The target is the SSB domain of Rim1, the mitochondrial single-stranded DNA-binding protein of Schizosaccharomyces pombe.

Target sequence: IQRLTLTGNLTKDVERLQSQKGNEYMRYTVASNNGKDVAPTFHSVYVFDSYNFDRLQTILRKGTRVYVEADAVWRSVPAGNEGSQAKMSLRHVSADVLFYP

Starting antibody Fv, numbered sequentially along each chain: VH: EVQLLESGGGLVQPGGSLRLSCAASGFTFSSYRMSWVRQAPGKGLEWVSSIYRPGRFTYYADSVKGRFTISRDNSKNTLYLQMNSLRAEDTAVYYCARTGTLSDPSAGAMDVWGQGTTVTVSS VL: QAVLTQPASLSASPGASASLTCTLRSGINVASYAIYWYQQKPGSPPQYLLRYFSDSHKQQGSGVPSRFSGSKDASANAGILLISGLQSEDEADYYCMILYGTASVFGGGTKLTVL

The two are predicted to dock like this:
């Protein structure tokens, strides 16, 4: 298990989503600043613990600056017709808000 | 039993310095954001400063920026406030408070407060 | 301009209800913020009462009686603390708070007298 920490700003309000089986989860995207004149890195962070959903919905909105701890989960995804490639997904473990817009 | 206990208050002349401490017990101190809140005699509550779990994220009210420094020692379960260049307006009871993170049901609330320590700045 | 405004005092009779308001400054919409409430009795530190964002997103502090509840009045741009079935021990100072920018911003407080 790989644990990552990152800081950045939400690009939009946290989203409530459903899997194909109808299970609810959440996603938020964090833009991490890589310095002057460098494109930001965008991280999609997924929340599966429904205990947290209501709390996160009220706080994680566009422009919120966060400190996030997440587990990095690697999975194979199709790479067109030529097989698969590894893609990293981030699973929310904890967060703090550094700035409330 | 969750407890916070402030110490280090006292009488100091304008321009002087004091260091406040807040001893924490009964919870995992390193997992919480901590704050200082002050209350001047007969007045309301004023947030002073907050420090996050990593310790390098610190924030201050404009009235104290550049004069006060918040810090924590997670190995000693202790929160600190170094107060320099003290002014009469800094006279207050200083409370430490535990602030819930997004992982807590009380997220954002100051859900535990200490008894406070009194700072008096006068000549 | 103060971010949060509370009336300085309020009086109510035992057994009645008291409605304490916390008005946000123009340009800061109450719909976007959770309102935190604290009670402070003379000689004591504040105690957390509750947080109210909406009826589906609220949290009662540990040990806080259900006669304390939160709401919002959108037309007044205000958070509201309702105390029903007033008891003499409810006589205290009450503070609202919001999290705004990097700060925890308190209102000026309301002294509730039960007579």
């Amino acid at each position: 298990i790989q644990r990552l920490t990152l800081t950045g700003n939400l690009t939009k309000d946290v989203e409530r989503l459903q899997s194909q089986k109808g299970n609810e989860y959440m996603r938020y995207t964090v833009a991490s600043n890589n310095g002057k004149d460098v494109a930001p890195t965008f991280h999609s962070v997924y929340v599966f613990d429904s205990y947290n959903f209501d709390r996160l919905q009220t706080i994680l909105r566009k422009g919120t600056r966060v400190y996030v701890e997440a587990d990095a989960v690697w999975r194979s995804v199709p790479a067109g017709n030529e097989g698969s490639q590894a893609k990293m997904s981030l699973r929310h473990v904890s967060a703090d808000v550094l700035f409330y817009p | 039993e969750v407890q916070l206990l402030e110490s280090g208050g006292g009488l100091v002349q304008p321009g002087g310095s004091l260091r406040l401490s807040c001893a924490a017990s009964g919870f995992t101190f390193s997992s919480y954001r901590m704050s200082w809140v002050r209350q001047a005699p007969g007045k309301g509550l004023e947030w002073v400063s907050s420090i996050y779990r990593p310790g390098r994220f610190t924030y201050y009210a404009d009235s104290v920026k550049g004069r006060f420094t918040i810090s924590r020692d997670n190995s000693k379960n202790t929160l600190y406030l170094q107060m320099n260049s003290l002014r009469a307006e800094d006279t207050a009871v200083y409370y430490c408070a535990r602030t819930g993170t997004l992982s807590d049901p009380s997220a954002g609330a100051m859900d535990v407060w200490g008894q406070g320590t009194t700072v008096t700045v006068s000549s | 301009q103060a971010v949060l405004t509370q009336p300085a005092s309020l009086s109510a009779s035992p057994g009645a209800s008291a409605s304490l308001t916390c008005t946000l400054r123009s340009g800061i919409n109450v719909a976007s913020y959770a309102i935190y409430w604290y009670q402070q009795k003379p000689g004591s530190p504040p105690q957390y009462l509750l947080r109210y964002f909406s009826d589906s997103h609220k949290q009662q502090g540990s040990g806080v009686p259900s006669r304390f509840s939160g709401s919002k009045d959108a037309s007044a741009n205000a958070g509201i603390l309702l105390i029903s079935g007033l008891q003499s021990e409810d006589e205290a100072d009450y503070y609202c708070m919001i999290l705004y920018g990097t700060a925890s911003v308190f209102g000026g407080g309301t002294k509730l007298t039960v007579l």

All structures and effects described here are computed predictions rather than measurements, and real binding may differ.

The first variant combines heavy-chain alanine 107 to aspartate with light-chain serine 32 to glutamate, which is predicted to hurt binding severely. In the parent, here the starting design, Ala107 rests against target Arg55 and Ser32 grazes target Arg61. Acids might seem natural partners for these arginines, but the variant cannot be placed reliably on the target.

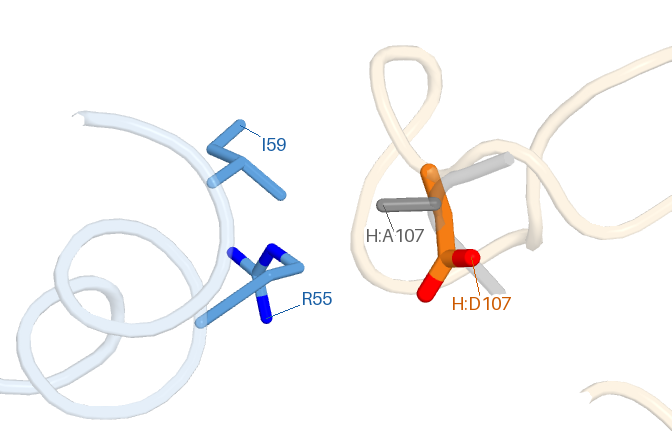
Heavy-chain alanine 107 to aspartate, with the old side chain gray, the new one orange, and target Arg55 and Ile59 blue. Dashes in these pictures mark polar contacts in a single prediction; the text goes by what most predictions agree on, which may be fewer bonds.

The mutant with light-chain serine 32 to isoleucine and glycine 101 to arginine should bind more avidly than the parent. Ile32 still only grazes target Arg61. Arg101 keeps glycine's backbone-to-backbone hydrogen bond with target Tyr100 and adds packing against target Phe99, a plausible use of its long side chain. Both mutations pass into the new parent.

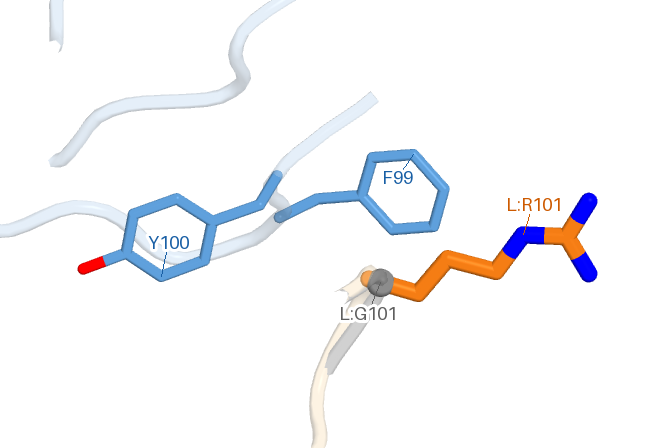
Light-chain glycine 101 to arginine beside target Phe99 and Tyr100.

Carrying heavy-chain phenylalanine 57 to asparagine and serine 103 to tyrosine, the binder is expected to fall far short of the parent. It adopts a different pose. Position 57 trades packing against target Tyr67 and Leu98 for a hydrogen bond to the target's Lys62 backbone, while position 103 switches its hydrogen bond from target Arg55 to Val97. These bonds apparently cannot replace the original fit.

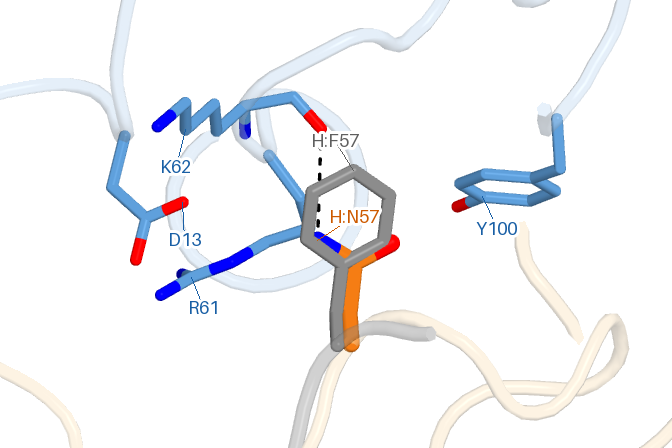
Heavy-chain phenylalanine 57 to asparagine near target Arg61 and Lys62, with the parent overlaid on the variant's pose.

With heavy-chain tyrosine 52 to phenylalanine and serine 103 to threonine, predicted affinity probably falls. Lacking the hydroxyl, Phe52 loses the hydrogen bond to the target's Val97 backbone. Thr103 retains the backbone bond to target Arg55 and adds contact with target Ser94. Target Asp96 also changes salt-bridge partners, from heavy-chain Arg53 to Arg33, so the cause is uncertain.

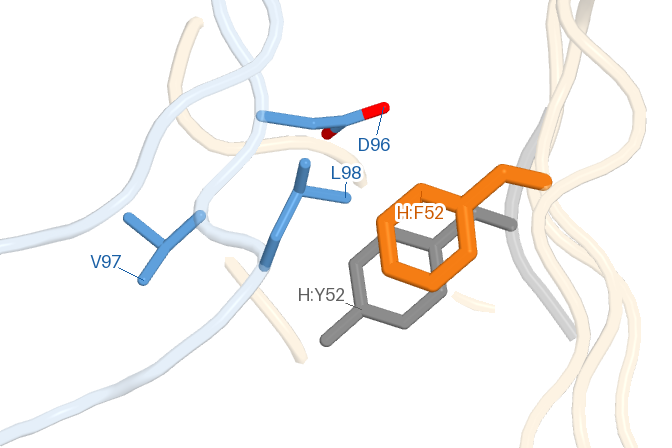
Heavy-chain tyrosine 52 to phenylalanine beside target Asp96, Val97 and Leu98.

The expectation for heavy-chain phenylalanine 57 to isoleucine with light-chain leucine 99 to phenylalanine is much weaker binding. In the parent, Phe57 lies against target Tyr67 and Leu98, and Leu99 against target Tyr100. Both replacements are hydrophobic, yet no dependable pose emerges, suggesting that shape matters at one or both sites.

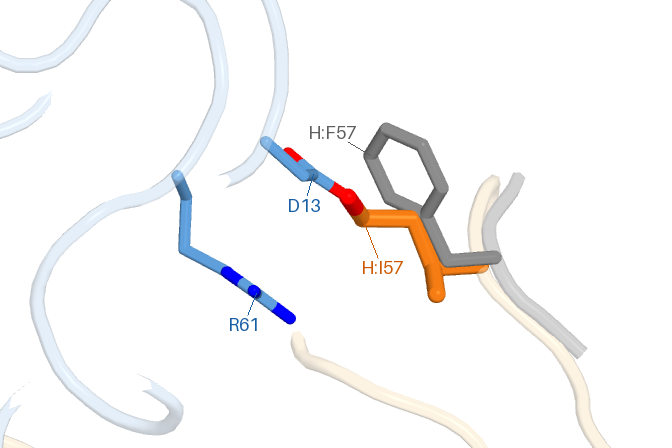
Heavy-chain phenylalanine 57 to isoleucine near target Asp13 and Arg61, with the parent overlaid on the variant's pose.

Within the binding loops, heavy-chain leucine 102 to glycine and light-chain tyrosine 100 to leucine disfavor predicted binding. Leu102 nestles among target Leu56, Ile59, Ala95 and Val97, bridging helix and strand, whereas glycine makes no lasting contact. Light-chain position 100 stays at the fringe, so the uncovered hydrophobic patch is the likelier cause.

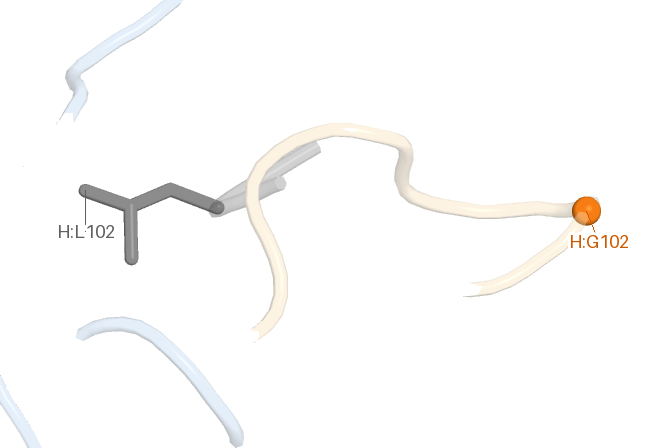
Heavy-chain leucine 102 to glycine, with the parent overlaid on the variant's pose.

Binding is next evaluated for heavy-chain glycine 100 to serine with light-chain tyrosine 100 to leucine, which is predicted neither to help nor to hurt. Heavy-chain position 100 has no stable target contact in either form, and light-chain Leu100 merely brushes target Tyr100. Such marginal positions appear to tolerate these changes. The parent is retained.

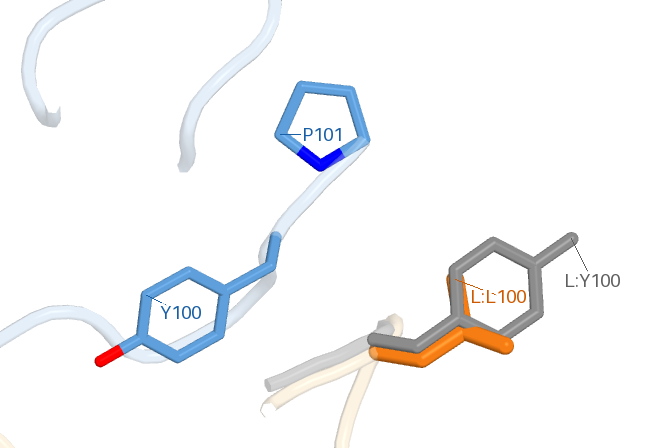
Light-chain tyrosine 100 to leucine beside target Tyr100 and Pro101.

The variant with heavy-chain proline 54 to glycine and light-chain threonine 102 to leucine should bind far less avidly than the parent. Pro54 originally sits against target Tyr67, while Thr102 skims target Leu98 and Phe99. Glycine removes the ring and may loosen the loop, but without a credible pose that remains an inference.

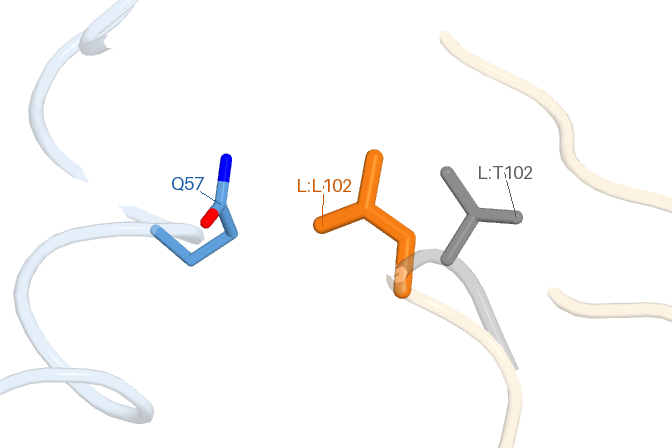
Light-chain threonine 102 to leucine near target Gln57, with the parent overlaid on the variant's pose.

A binder carrying heavy-chain phenylalanine 57 to leucine and light-chain arginine 101 to isoleucine greatly underperforms the parent in modelled binding. It gives up both the ring that meets target Tyr67 and Leu98 and the arginine that lies against target Phe99. Its placement is too uncertain to show which loss matters more.

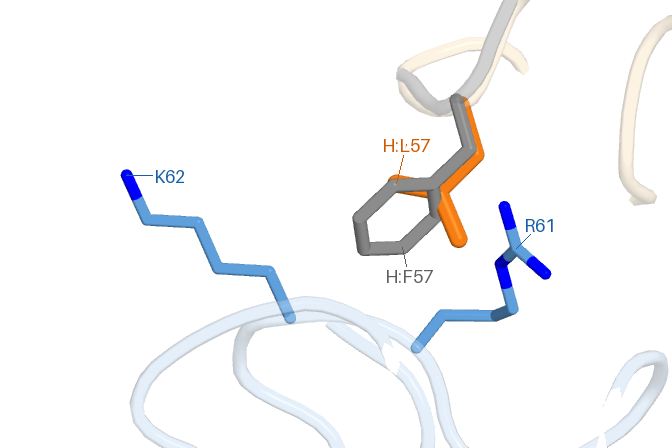
Heavy-chain phenylalanine 57 to leucine near target Arg61 and Lys62, with the parent overlaid on the variant's pose.

When the binder is modified through heavy-chain phenylalanine 57 to tyrosine and leucine 102 to phenylalanine, its computed affinity drops sharply. Both parent residues pack against largely hydrophobic target surfaces, and both replacements are larger. No convincing complex forms, perhaps because the added hydroxyl or the bulkier ring does not fit.

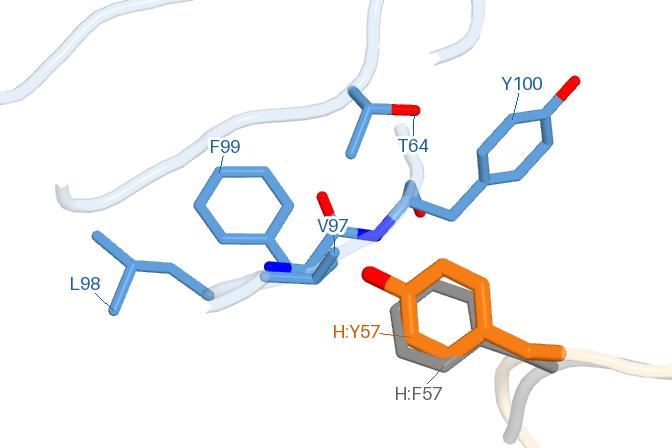
Heavy-chain phenylalanine 57 to tyrosine near target Val97 through Tyr100, with the parent overlaid on the variant's pose.

The prediction is that heavy-chain proline 105 to serine with light-chain alanine 34 to proline strengthens binding. Pro34 packs against Thr58 on the target helix, where alanine made no steady contact. Ser105 remains peripheral, brushing target Tyr51 as well as Arg55. The added packing or altered loop flexibility could explain the gain, and this variant becomes the parent.

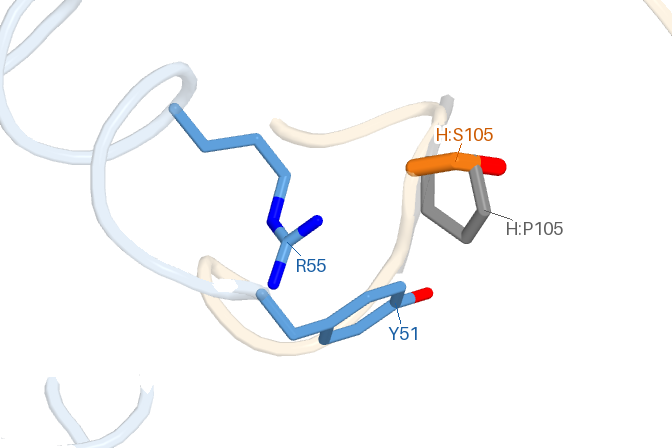
Heavy-chain proline 105 to serine beside target Tyr51 and Arg55.

Light-chain phenylalanine 53 to serine and threonine 102 to phenylalanine together have a roughly neutral influence on predicted binding. Ser53 gives up most of the packing against target Thr58, while Phe102 turns a glancing contact with target Phe99 into a firmer one. Loss and gain may cancel, and neither mutation is kept.

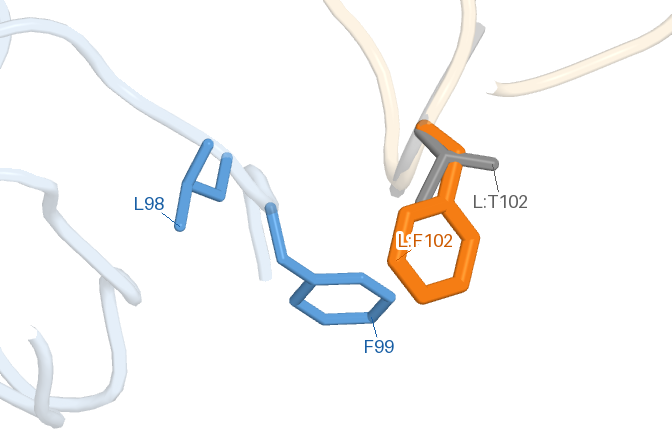
Light-chain threonine 102 to phenylalanine beside target Leu98 and Phe99.

Evaluated together, heavy-chain arginine 33 to methionine and light-chain arginine 101 to methionine greatly hurt modelled binding. Met101 preserves both the packing against target Phe99 and the backbone bond with target Tyr100. Uncharged Met33, however, loses the salt bridge that Arg33 makes with target Asp96 in this parent, making it the stronger suspect.

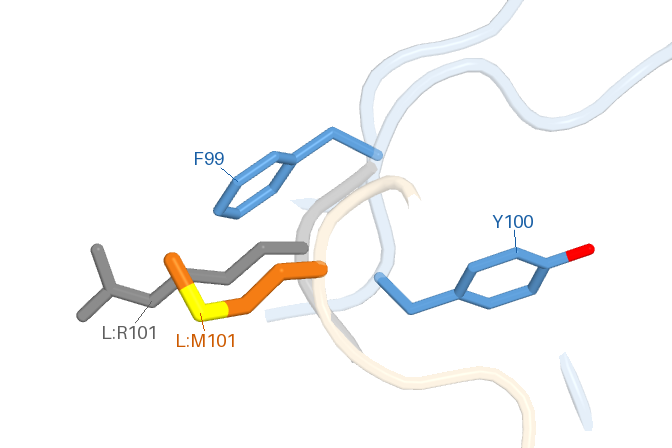
Light-chain arginine 101 to methionine beside target Phe99 and Tyr100.

The mutant with light-chain leucine 99 to asparagine and tyrosine 100 to leucine should bind more tightly than the parent. Asn99 rests against target Tyr100 as leucine did, and light-chain position 100 still only skims target Tyr100 and Pro101. The contacts do not explain the improvement. Both mutations are carried forward.

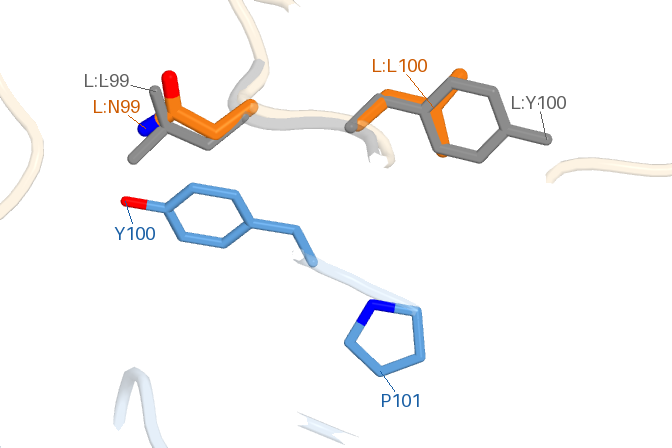
Light-chain leucine 99 to asparagine and tyrosine 100 to leucine beside target Tyr100 and Pro101.

Bearing heavy-chain serine 103 to tyrosine and light-chain serine 56 to lysine, the binder is predicted to trail the parent by a wide margin. Tyr103 shifts its backbone bond from target Tyr51 to Arg55 and adds hydrogen bonds along target His92 through Ala95. Light-chain position 56 still grazes target Asp54. Meanwhile, heavy-chain Arg53 loses its packing against target Tyr67 and its salt bridge with target Glu69, so local gains may come at a greater cost nearby.

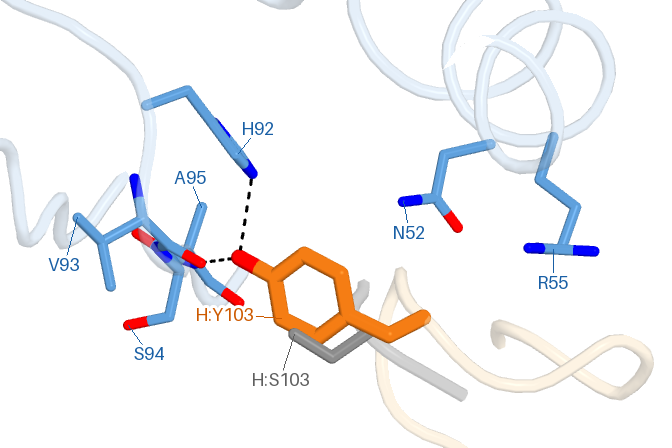
Heavy-chain serine 103 to tyrosine beside target Arg55 and His92 through Ala95.

Through heavy-chain serine 103 to threonine and the reversion of light-chain asparagine 99 to leucine, expected affinity falls steeply. Leu99 still meets target Tyr100. Thr103 moves its backbone bond from target Tyr51 to Arg55, and heavy-chain Arg53 again leaves target Tyr67. These modest shifts do not clearly account for so large a drop.

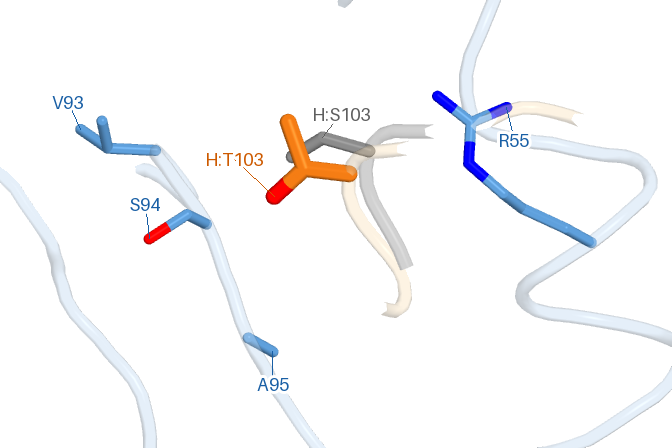
Heavy-chain serine 103 to threonine beside target Arg55, Val93, Ser94 and Ala95.

The forecast for heavy-chain serine 103 to valine and aspartate 104 to tryptophan is essentially unchanged binding. Trp104 keeps the bond to target Arg55, which uses the binder's backbone. Val103 contacts target Ser94 and also shifts its bond from target Tyr51 to Arg55, while heavy-chain Arg53 leaves target Tyr67. Those shifts alone therefore seem insufficient to explain the tyrosine and threonine results. The parent stays.

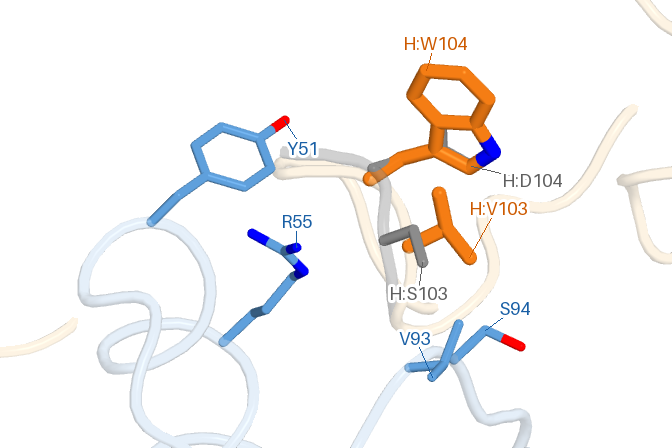
Heavy-chain serine 103 to valine and aspartate 104 to tryptophan beside target Tyr51, Arg55, Val93 and Ser94.

The best design, predicted to bind far better than the start, carries heavy-chain proline 105 to serine, plus light-chain serine 32 to isoleucine, alanine 34 to proline, leucine 99 to asparagine, tyrosine 100 to leucine and glycine 101 to arginine. Its interface is modelled with moderate confidence.

Final sequence: VH: EVQLLESGGGLVQPGGSLRLSCAASGFTFSSYRMSWVRQAPGKGLEWVSSIYRPGRFTYYADSVKGRFTISRDNSKNTLYLQMNSLRAEDTAVYYCARTGTLSDSSAGAMDVWGQGTTVTVSS VL: QAVLTQPASLSASPGASASLTCTLRSGINVAIYPIYWYQQKPGSPPQYLLRYFSDSHKQQGSGVPSRFSGSKDASANAGILLISGLQSEDEADYYCMINLRTASVFGGGTKLTVL

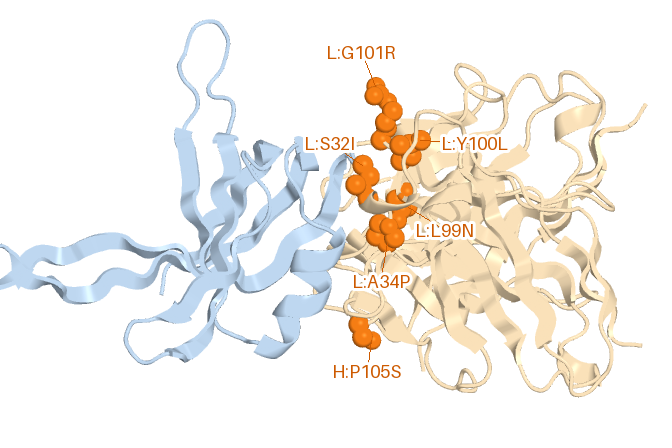
The final complex, with the target pale blue, the binder pale orange, and side chains that differ from the start as orange spheres.

The predictions favor a binder that covers both the target helix around Arg55 to Ile59 and the stretch from Ser94 to Pro101, although paired mutations leave individual preferences inferred. On the heavy chain, they favor aliphatic Leu102 between helix and strand, aromatic Phe57 and probably Tyr52 against target Leu98, and rigid Pro54 against target Tyr67. Heavy-chain Arg33 and Arg53 suit the region around target Asp96 and Glu69, though their partners vary: in the final design, Arg33 hydrogen-bonds to target Tyr100.

On the light chain, the predictions favor compact Pro34 against target Thr58, Ile32 against target Arg61, polar Asn99 against target Tyr100, and long Arg101 against target Phe99, with its backbone bond intact.

They argue against replacing heavy-chain Phe57, shrinking or enlarging heavy-chain Leu102, removing the charge of heavy-chain Arg33, or putting tyrosine or threonine at heavy-chain position 103. They also give no support to adding acids simply because target arginines lie nearby.